# Reading a mixed β-sheet surface: a minibinder on an invasion-associated locus B family protein

## The target and its site

The target is an invasion-associated locus B family protein from an unclassified Methylobacterium; the sequence may be one domain of it. The binder is an 89-residue minibinder.

Target sequence: MRRVIETFGGWTLICDEEKRRRICNASQSIVTAAGGLAFSWSLAATKGGEPVFVLRAPVSGFPARTVTLDVAGQETVIRLPNCDAALCVGFLPLDAALVRQIKARAGVTIRYRVREGGDPVAIAASLDGLGAAIGSIR

Starting binder sequence: MRRRYEFPIDDGFPERLRRALGDPSLYALTFVLVDEDDGRAYAQVELPRTPGQRNTYLLRDLRGEVVEYSADTLARFMRRFRRRLRRYL

Co-folded model of the target and the binder:
Amino acid sequence: MRRVIETFGGWTLICDEEKRRRICNASQSIVTAAGGLAFSWSLAATKGGEPVFVLRAPVSGFPARTVTLDVAGQETVIRLPNCDAALCVGFLPLDAALVRQIKARAGVTIRYRVREGGDPVAIAASLDGLGAAIGSIR
Amino acid sequence: MRRRYEFPIDDGFPERLRRALGDPSLYALTFVLVDEDDGRAYAQVELPRTPGQRNTYLLRDLRGEVVEYSADTLARFMRRFRRRLRRYL
């Protein structure tokens, strides 16, 4: 078995390969200058095979435990209810609107607060490269 | 810009990954099993760690619970995933 790691723009495709078996994940991670995770998302699957993004952000100190995902000016508030001391996790199903933005290679801004009363944080990300990574998975 | 790396998963894999790409935790395979019935979320595959374990994967949830999956089980989920992706893209 080998691990193949390939980048497409800001997206990293990781595949474990053995004979005809291939297990893949596409992800994008943004780290701070200090090295901590500012945001990550991965395109993963449910047990039924439904595509779902897994989002991670450092919002454990913010009571609402939400991020705002802005894709080409379209905003969605996403709850990240599952937390440890550092990071919270939430899910965003892949839908037709988001597929259109993947094809368009849209810019993405993620906005959140680390704690109540803290300054807003804006993280720059992108869907550019995800379409190519998905093409490699299929 | 597109870069591609290939690593055999053997006893030397973690060190070769570190030398080539830095922090191995940034390049861990993430495979998520979402239990749709109870809304539990599972987020990260811990790798095949040794040659004797290369056919199994450890999934750690946010509560720290570890579940072991065979590569064949995950490959079945991947086949469903590829089928669903074709309907979207």
């Amino acid at each position: 078995m080998r691990r193949v790691i390939e980048t497409f723009g800001g997206w990293t495709l990781i595949c474990d390969e053995e004979k005809r078996r291939r297990i893949c994940n596409a992800s994008q991670s943004i780290v701070t200058a200090a090295g901590g995770l500012a945001f990550s998302w991965s395109l993963a699957a449910t047990k039924g095979g439904e595509p779902v993004f897994v989002l991670r952000a450092p919002v454990s100190g913010f009571p609402a435990r939400t991020v705002t995902l802005d894709v080409a000016g379209q905003e969605t508030v996403i709850r990240l209810p599952n937390c440890d001391a550092a990071l919270c996790v939430g899910f965003l199903p892949l839908d037709a609107a988001l597929v259109r933005q993947i094809k368009a290679r849209a810019g993405v801004t993620i906005r959140y607060r680390v704690r109540e009363g803290g300054d807003p944080v804006a993280i720059a990300a992108s869907l550019d490269g995800l379409g190519a990574a998905i093409g490699s998975i299929r | 810009m597109r870069r591609r790396y290939e690593f055999p998963i053997d006893d030397g894999f973690p060190e070769r990954l570190r030398r080539a790409l830095g922090d191995p935790s940034l390049y861990a395979l993430t495979f998520v099993l979402v239990d749709e019935d109870d809304g539990r979320a599972y987020a990260q595959v811990e790798l095949p760690r040794t040659p004797g374990q290369r056919n199994t994967y450890l999934l750690r949830d946010l509560r720290g619970e570890v579940v072991e999956y065979s590569a064949d089980t995950l490959a079945r989920f991947m086949r469903r995933f590829r089928r669903r992706l074709r309907r979207y893209l």

The site is a sheet surface with an oily centre and charged margins. The target's first strand, Arg2 to Phe8, offers backbone for pairing, with Ile5 as a greasy spot between charged neighbours. Nearby lie the target's Asp16, Arg21 and Ile23. Further across, Leu43, Ala44, Ala45, Pro51 and Ile137 form an oily hollow. The starting binder pairs its first strand with the target's and lays its second helix across the hollow.

Each change is made on the best design so far, called the parent. Structures and effects alike are computed: each effect comes from comparing how a structure prediction model scores the interfaces, and none is measured.

## The third strand, the loop at 62 and the long helix

Consider Q44Y, G52S and L62R together. Relative to the parent, predicted affinity is much lowered, and the parent stays. In the parent, the binder's Leu62, in a loop, rests against the target's Asn82 and Val89, Gln44 on strand 3 only grazes Arg56, and Gly52 touches nothing. Now Tyr44 reaches Val89, while Arg62 and Ser52 make no lasting contact. Putting charge where an oily side chain sat beside Val89 may be part of the cost, but the three changes are not separated.

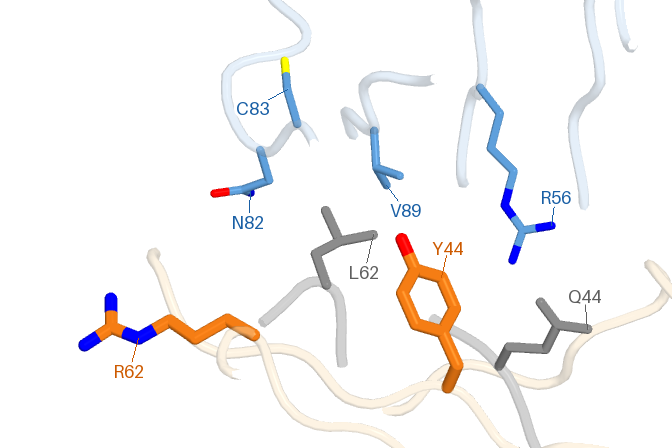
Changes L62R and Q44Y near the target's Arg56, Asn82, Cys83 and Val89; the old side chains are gray, the new ones orange and the target's residues blue. Only one of the repeated predictions is pictured each time, with dashes for its possible hydrogen bonds; some don't hold up in repeat predictions, and the text doesn't count them.

In this model, F81M appears to leave the binder worse at binding the target, so the parent is kept. Phe81, on helix 2, fills the hollow made by the target's Leu43, Ala44, Ala45, Pro51 and Ile137. Met81 keeps Ala45 and Pro51 and adds Gly49, but gives up the other three. A slim, flexible chain probably fills this space less well than an aromatic ring.

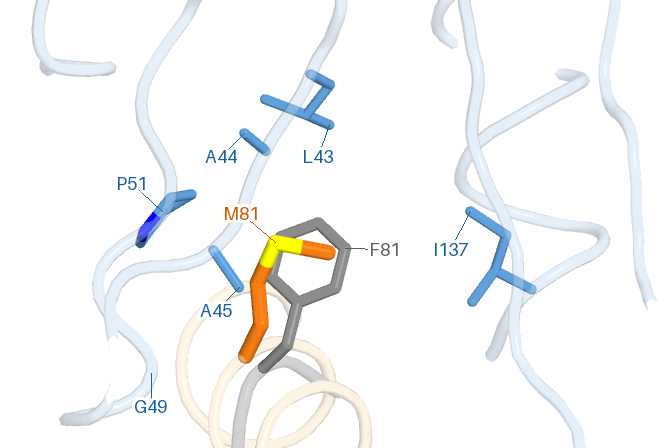
Change F81M beside the target's Leu43, Ala44, Ala45, Gly49, Pro51 and Ile137.

Carrying D35S, Q44R and A75P, the binder is predicted to be far weaker than the parent, which remains in place. Asp35 on strand 2 lies near the target's Lys47, Gln44 grazes Arg56, and Ala75, within helix 2, sits against Arg21. The model finds no reliable placement for the new binder, so its contacts cannot be read. Proline is a poor fit inside a helix and may be to blame, though nothing here isolates it.

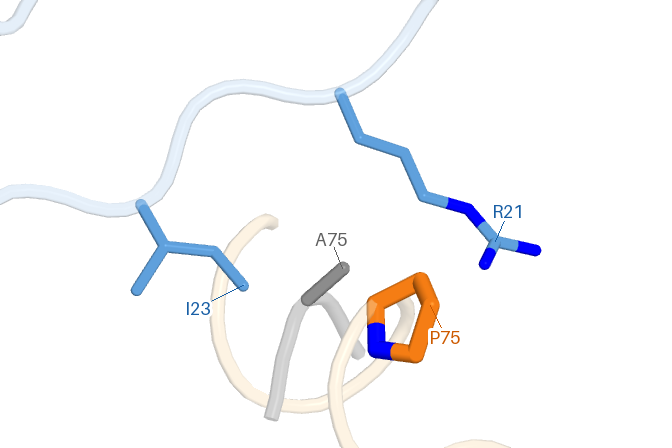
Change A75P near the target's Arg21 and Ile23.

## The pairing strand

E6K on the binder: predicted binding falls far below the parent's, and the change is dropped. On strand 1, Glu6 forms a salt bridge with the target's Arg2 and lies against Val4. The lysine variant has no trustworthy pose. The likely reason is charge: lysine would set positive against positive at Arg2.

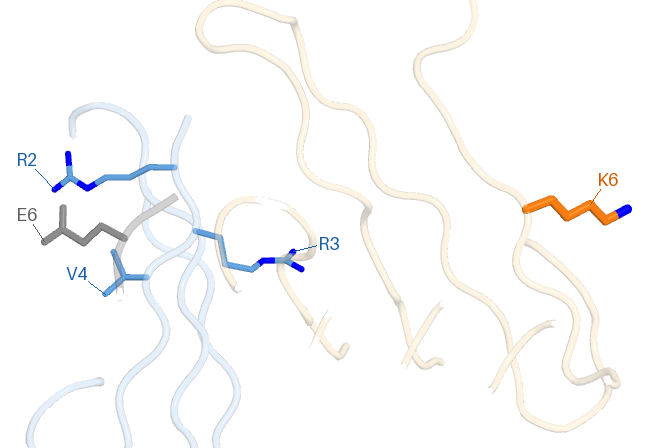
Change E6K, laid onto the earlier pose, with the target's Arg2, Arg3 and Val4.

Judged against the parent, F7Y confers diminished predicted binding, and the parent stands. Phe7 pairs backbone to backbone with the target's Arg3 and covers Ile5 with its ring. Tyr7 keeps the pairing but loses the contact with Ile5, which the binder's Leu17 partly takes over. The added hydroxyl is polar, which may suit this greasy spot poorly.

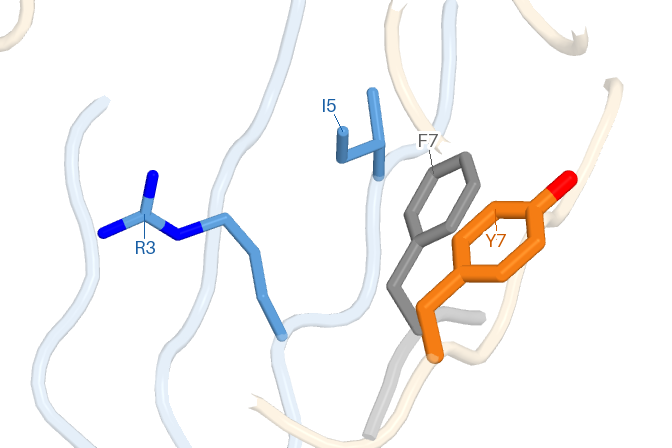
Change F7Y beside the target's Arg3 and Ile5.

## The loop at 27, the fourth strand and their neighbours

The variant with Y27D, A71E and F81L is predicted to be a much weaker binder than the parent, which is retained. Tyr27, in the loop before strand 2, lies against the target's Ile5 and Thr12; Ala71 on helix 2 touches Arg21; Phe81 fills the oily hollow. No dependable pose emerges. Two aromatic rings disappear from oily surroundings at once, a plausible cause, but the trio leaves their shares unknown.

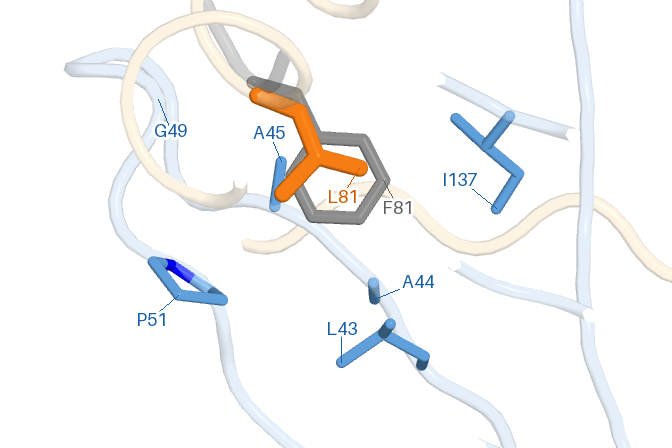
Change F81L facing the target's Leu43, Ala44, Ala45, Gly49, Pro51 and Ile137.

Consider Y57F. Relative to the parent, the predicted affinity is lowered, and the tyrosine stays. Tyr57, on strand 4, hydrogen-bonds to the target's Asp16 and also rests on Ile23. Phe57 keeps only Ile23. The single atom removed is the hydroxyl, so the lost hydrogen bond to Asp16 is the probable reason.

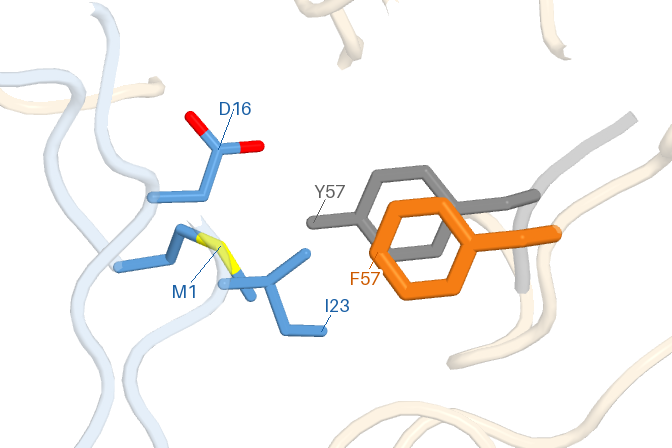
Change Y57F near the target's Met1, Asp16 and Ile23.

In this model, R4M appears to leave the binder worse at binding the target, and the parent is unchanged. Arg4 on strand 1 bridges to the target's Glu6 and lies along Val4. Met4 keeps Val4 but, having no charge, cannot answer Glu6. Some backbone hydrogen bonds nearby also go, those of the binder's Arg3 to Thr7 and Ile9 with Met1, while Thr30 and Phe31 pick up small contacts elsewhere.

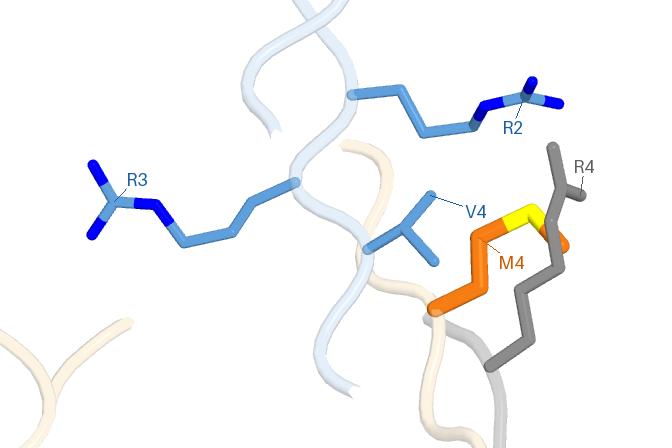
Change R4M, with the old binder laid onto the new pose, and the target's Arg2, Arg3 and Val4.

Carrying V32L, N55W and Y57F, the binder is predicted to be far weaker than the parent, which carries on. Val32 on strand 2 touches the target's Ala44, Val54 and Phe91; Leu32 shows only backbone pairing with Ala45. Asn55, a loop residue with slight contacts, becomes a tryptophan that lies on Met1, Glu18, Arg21 and Ile23 and hydrogen-bonds to Glu18. Phe57 again loses Asp16. Since Y57F is unfavourable alone, it probably accounts for some of the drop; the rest cannot be divided between the other two.

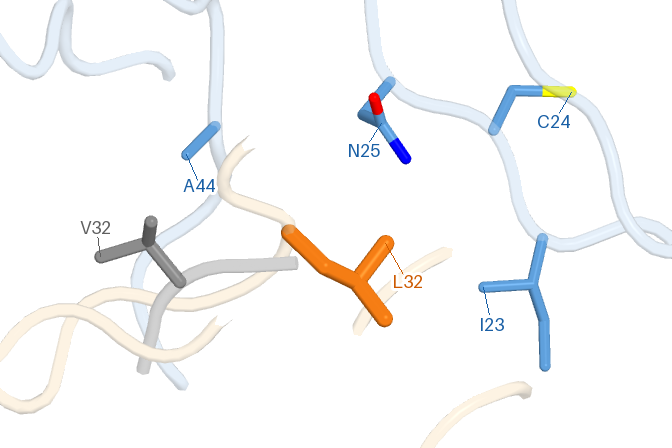
Change V32L, with the old binder laid onto the new pose, and the target's Ile23, Cys24, Asn25 and Ala44.

## The third strand and the end of the helix

V45T, L62A and Y88L together on the binder: predicted binding rises above the parent's, and all three are carried forward in a new parent. Val45, on strand 3, touches nothing, and Thr45 just meets the target's Arg3. Ala62 gives up most of Leu62's contact. Late in helix 2, Tyr88 lies against Pro51, Leu94 and Val99, while Leu88 keeps only Leu94. Elsewhere, Asn55 gains a hydrogen bond to Arg21. Direct contacts shrink overall at the changed positions, so they do not explain the gain, nor can it be assigned to one change.

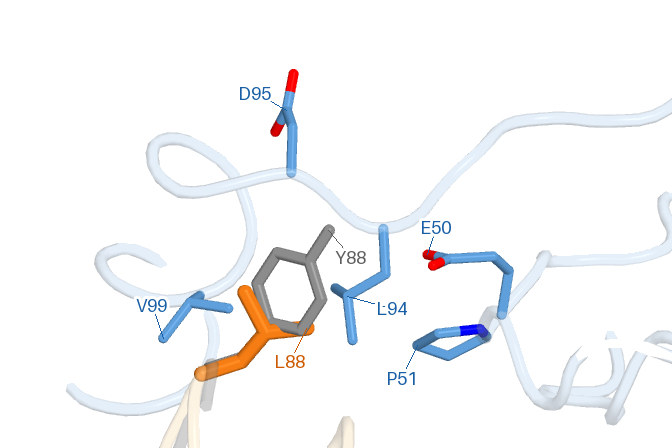
Change Y88L near the target's Glu50, Pro51, Leu94, Asp95 and Val99.

Judged against this parent, Y42R confers improved predicted binding and is carried forward. Tyr42, on strand 3, has no lasting contact; Arg42 only brushes the target's Phe91. The clearer differences lie nearby: the binder's Ala43 now rests on Val54 and Phe91, and Tyr27 gains a backbone hydrogen bond to Arg3. Whether these produce the gain is uncertain.

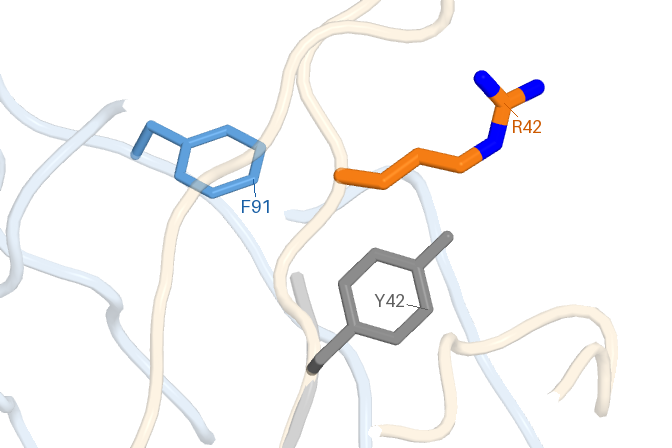
Change Y42R, with the old binder laid onto the new pose, and the target's Phe91.

The P8E variant is predicted to be a much weaker binder than the parent, and proline stays. Pro8, at the end of strand 1, lies close to the target's Met1 and Arg2 with little real contact, and Glu8 does the same. An acid near Arg2 might look attractive, yet no salt bridge appears. The binder's Leu29 loses Cys24 and Asn25, but the contacts do not account for so large a drop.

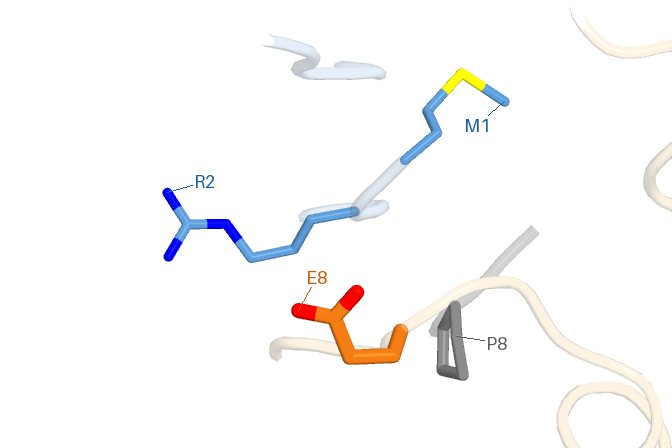
Change P8E near the target's Met1 and Arg2.

Consider L88K. Relative to the parent, predicted affinity is greatly lowered, and the leucine is kept. Leu88 rests against the target's Leu94. With lysine, the model settles on no reliable pose. A charged side chain facing an oily one is the likely difficulty, since both tyrosine and leucine find contact here.

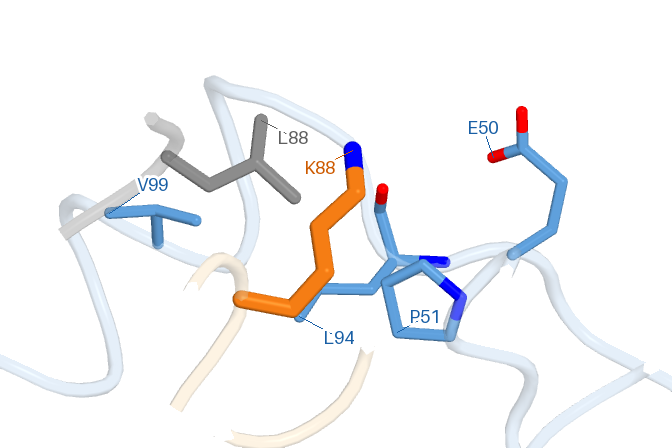
Change L88K, laid onto the earlier pose, with the target's Glu50, Pro51, Leu94 and Val99.

In this model, T45L appears to leave the binder far worse at binding the target, and threonine remains. In this parent, Thr45 hydrogen-bonds to the target's Arg56. Leucine's side chain cannot form such a bond, which may be why it fails here, although the variant's own pose is too uncertain to inspect.

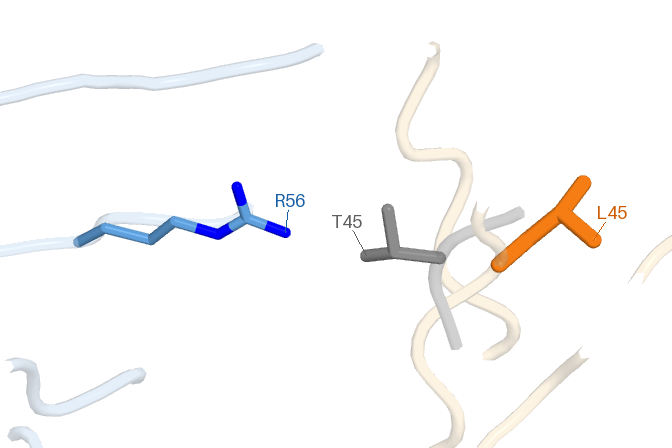
Change T45L near the target's Arg56.

Carrying Q44W, the binder is predicted to be stronger than the parent, and the change is carried forward. Neither Gln44 nor Trp44 makes a lasting contact with the target. What differs is remote: on helix 2, the binder's Arg84 now hydrogen-bonds to the backbone of Gly48 and rests on Gly49, while Ala43 leaves Val54. How tryptophan brings this about is not clear.

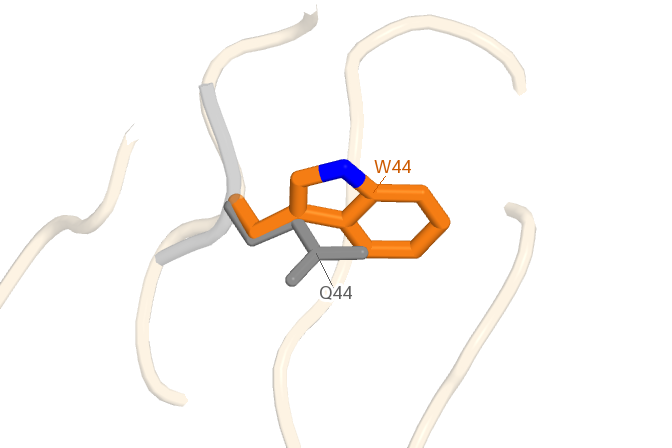
Change Q44W, with no target residue close enough to be drawn.

## The loop before the second strand

Y27D on the binder: predicted binding falls far below the parent's, and the tyrosine stays. The backbone hydrogen bond from residue 27 to the target's Arg3 survives, but the side chain's contacts with Ile5 and Thr12 vanish. Here the change stands alone. Replacing an aromatic ring with a small charged group beside Ile5 is the probable reason.

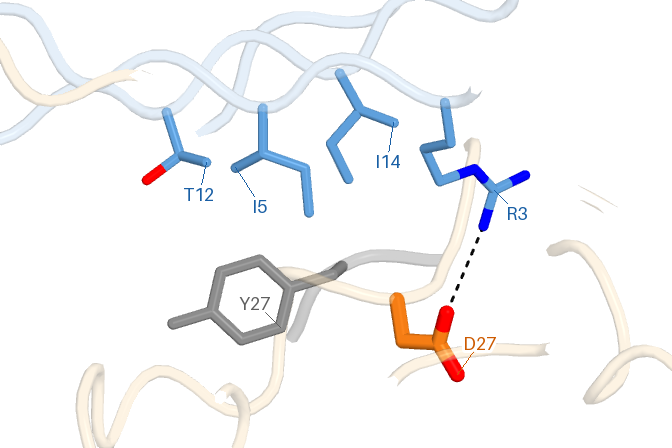
Change Y27D near the target's Arg3, Ile5, Thr12 and Ile14.

Judged against the parent, L26I confers diminished predicted binding, so leucine is retained. Leu26 has slight contacts with several target residues, among them Ile14, Val31 and Leu37. Ile26 settles on Ser29, and the neighbouring Tyr27 gains Ile14. The two side chains are equally oily and equal in size, and the contacts do not explain the loss.

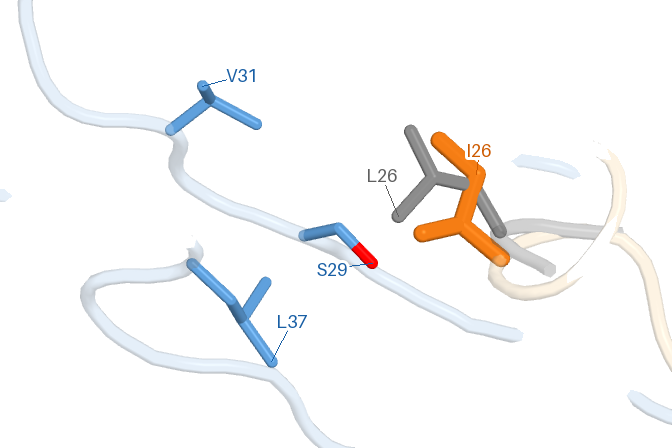
Change L26I near the target's Ser29, Val31 and Leu37.

## The arginines

The variant with R42F, R80T and R82Y is predicted to be a far weaker binder than the parent, which holds. Phe42 gains the target's Asn82 and Phe91. On helix 2, Arg80 hydrogen-bonds to the backbone of Lys47 and lies on Gly48; Thr80 reaches neither. Arg82 hydrogen-bonds to the backbone of Arg22, whereas Tyr82 turns to Cys24 and Asn25. Threonine's short side chain may be costly at 80, but the changes came together.

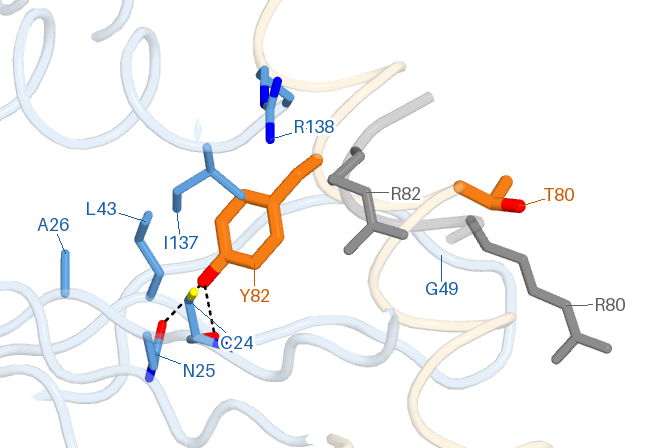
Changes R82Y and R80T near the target's Cys24, Asn25, Ala26, Leu43, Gly49, Ile137 and Arg138.

Consider R82V. Relative to the parent, predicted affinity is neither raised nor lowered to any real degree, and the parent stays. Val82 loses the hydrogen bond to the backbone of the target's Arg22 and keeps only faint contact with Ile137 and Arg138. Arg82's contacts therefore seem to add little to the prediction.

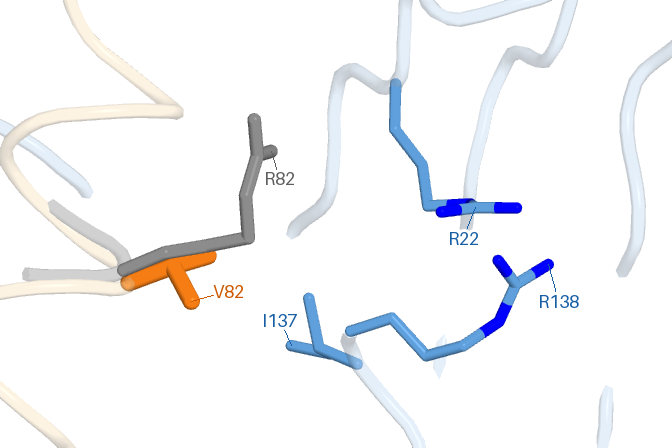
Change R82V near the target's Arg22, Ile137 and Arg138.

## The whole interface

The best design overall carries V45T, L62A, Y88L, Y42R and Q44W, and is predicted to bind far better than the starting binder.

Final binder sequence: MRRRYEFPIDDGFPERLRRALGDPSLYALTFVLVDEDDGRARAWTELPRTPGQRNTYLLRDARGEVVEYSADTLARFMRRFRRRLRRLL

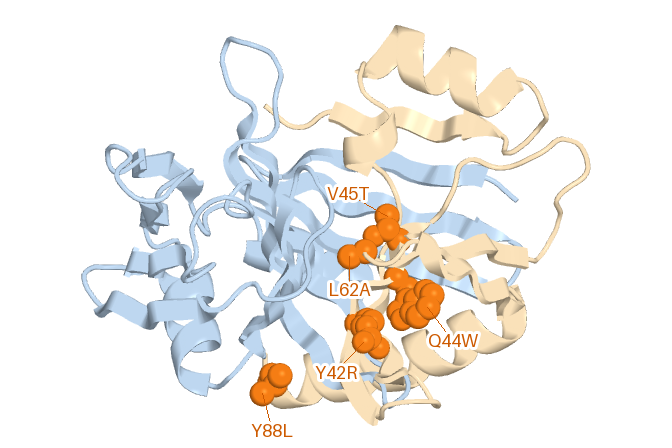
The whole final complex, with the target pale blue, the binder pale orange, and the side chains that differ from the start as orange spheres.

## What this target wants from a binder

The predictions favor a first strand that pairs with the target's own and matches its charges: a positive side chain at 4 for the target's Glu6, a negative one at 6 for Arg2, and a plain phenylalanine at 7 over Ile5. They favor an aromatic ring at 27, and a tyrosine at 57 whose hydroxyl meets Asp16. At 81 they prefer phenylalanine to methionine in the oily hollow; leucine there was tried only in company.

At 88, an uncharged side chain is favored over lysine. At 45, threonine, able to hydrogen-bond, is favored over leucine. Proline at 8 and leucine at 26 are also preferred to the alternatives tried, without a clear reason from the contacts. Position 82 looks tolerant of valine.

Arginine at 42 and tryptophan at 44 are each favored, though neither makes much direct contact, a reminder that counting touches is not enough. Tyrosine and arginine at 44 appeared only within unfavorable groups, so their own effects remain open. So do those of alanine at 62 and of the arginine at 80.

What the predictions advise against is clearest where chemistry clashes: like charges facing each other at Arg2, or charge set against the oily patches around Ile5 and Leu94. Proline within the second helix is a reasonable suspect too, but an untested one on its own.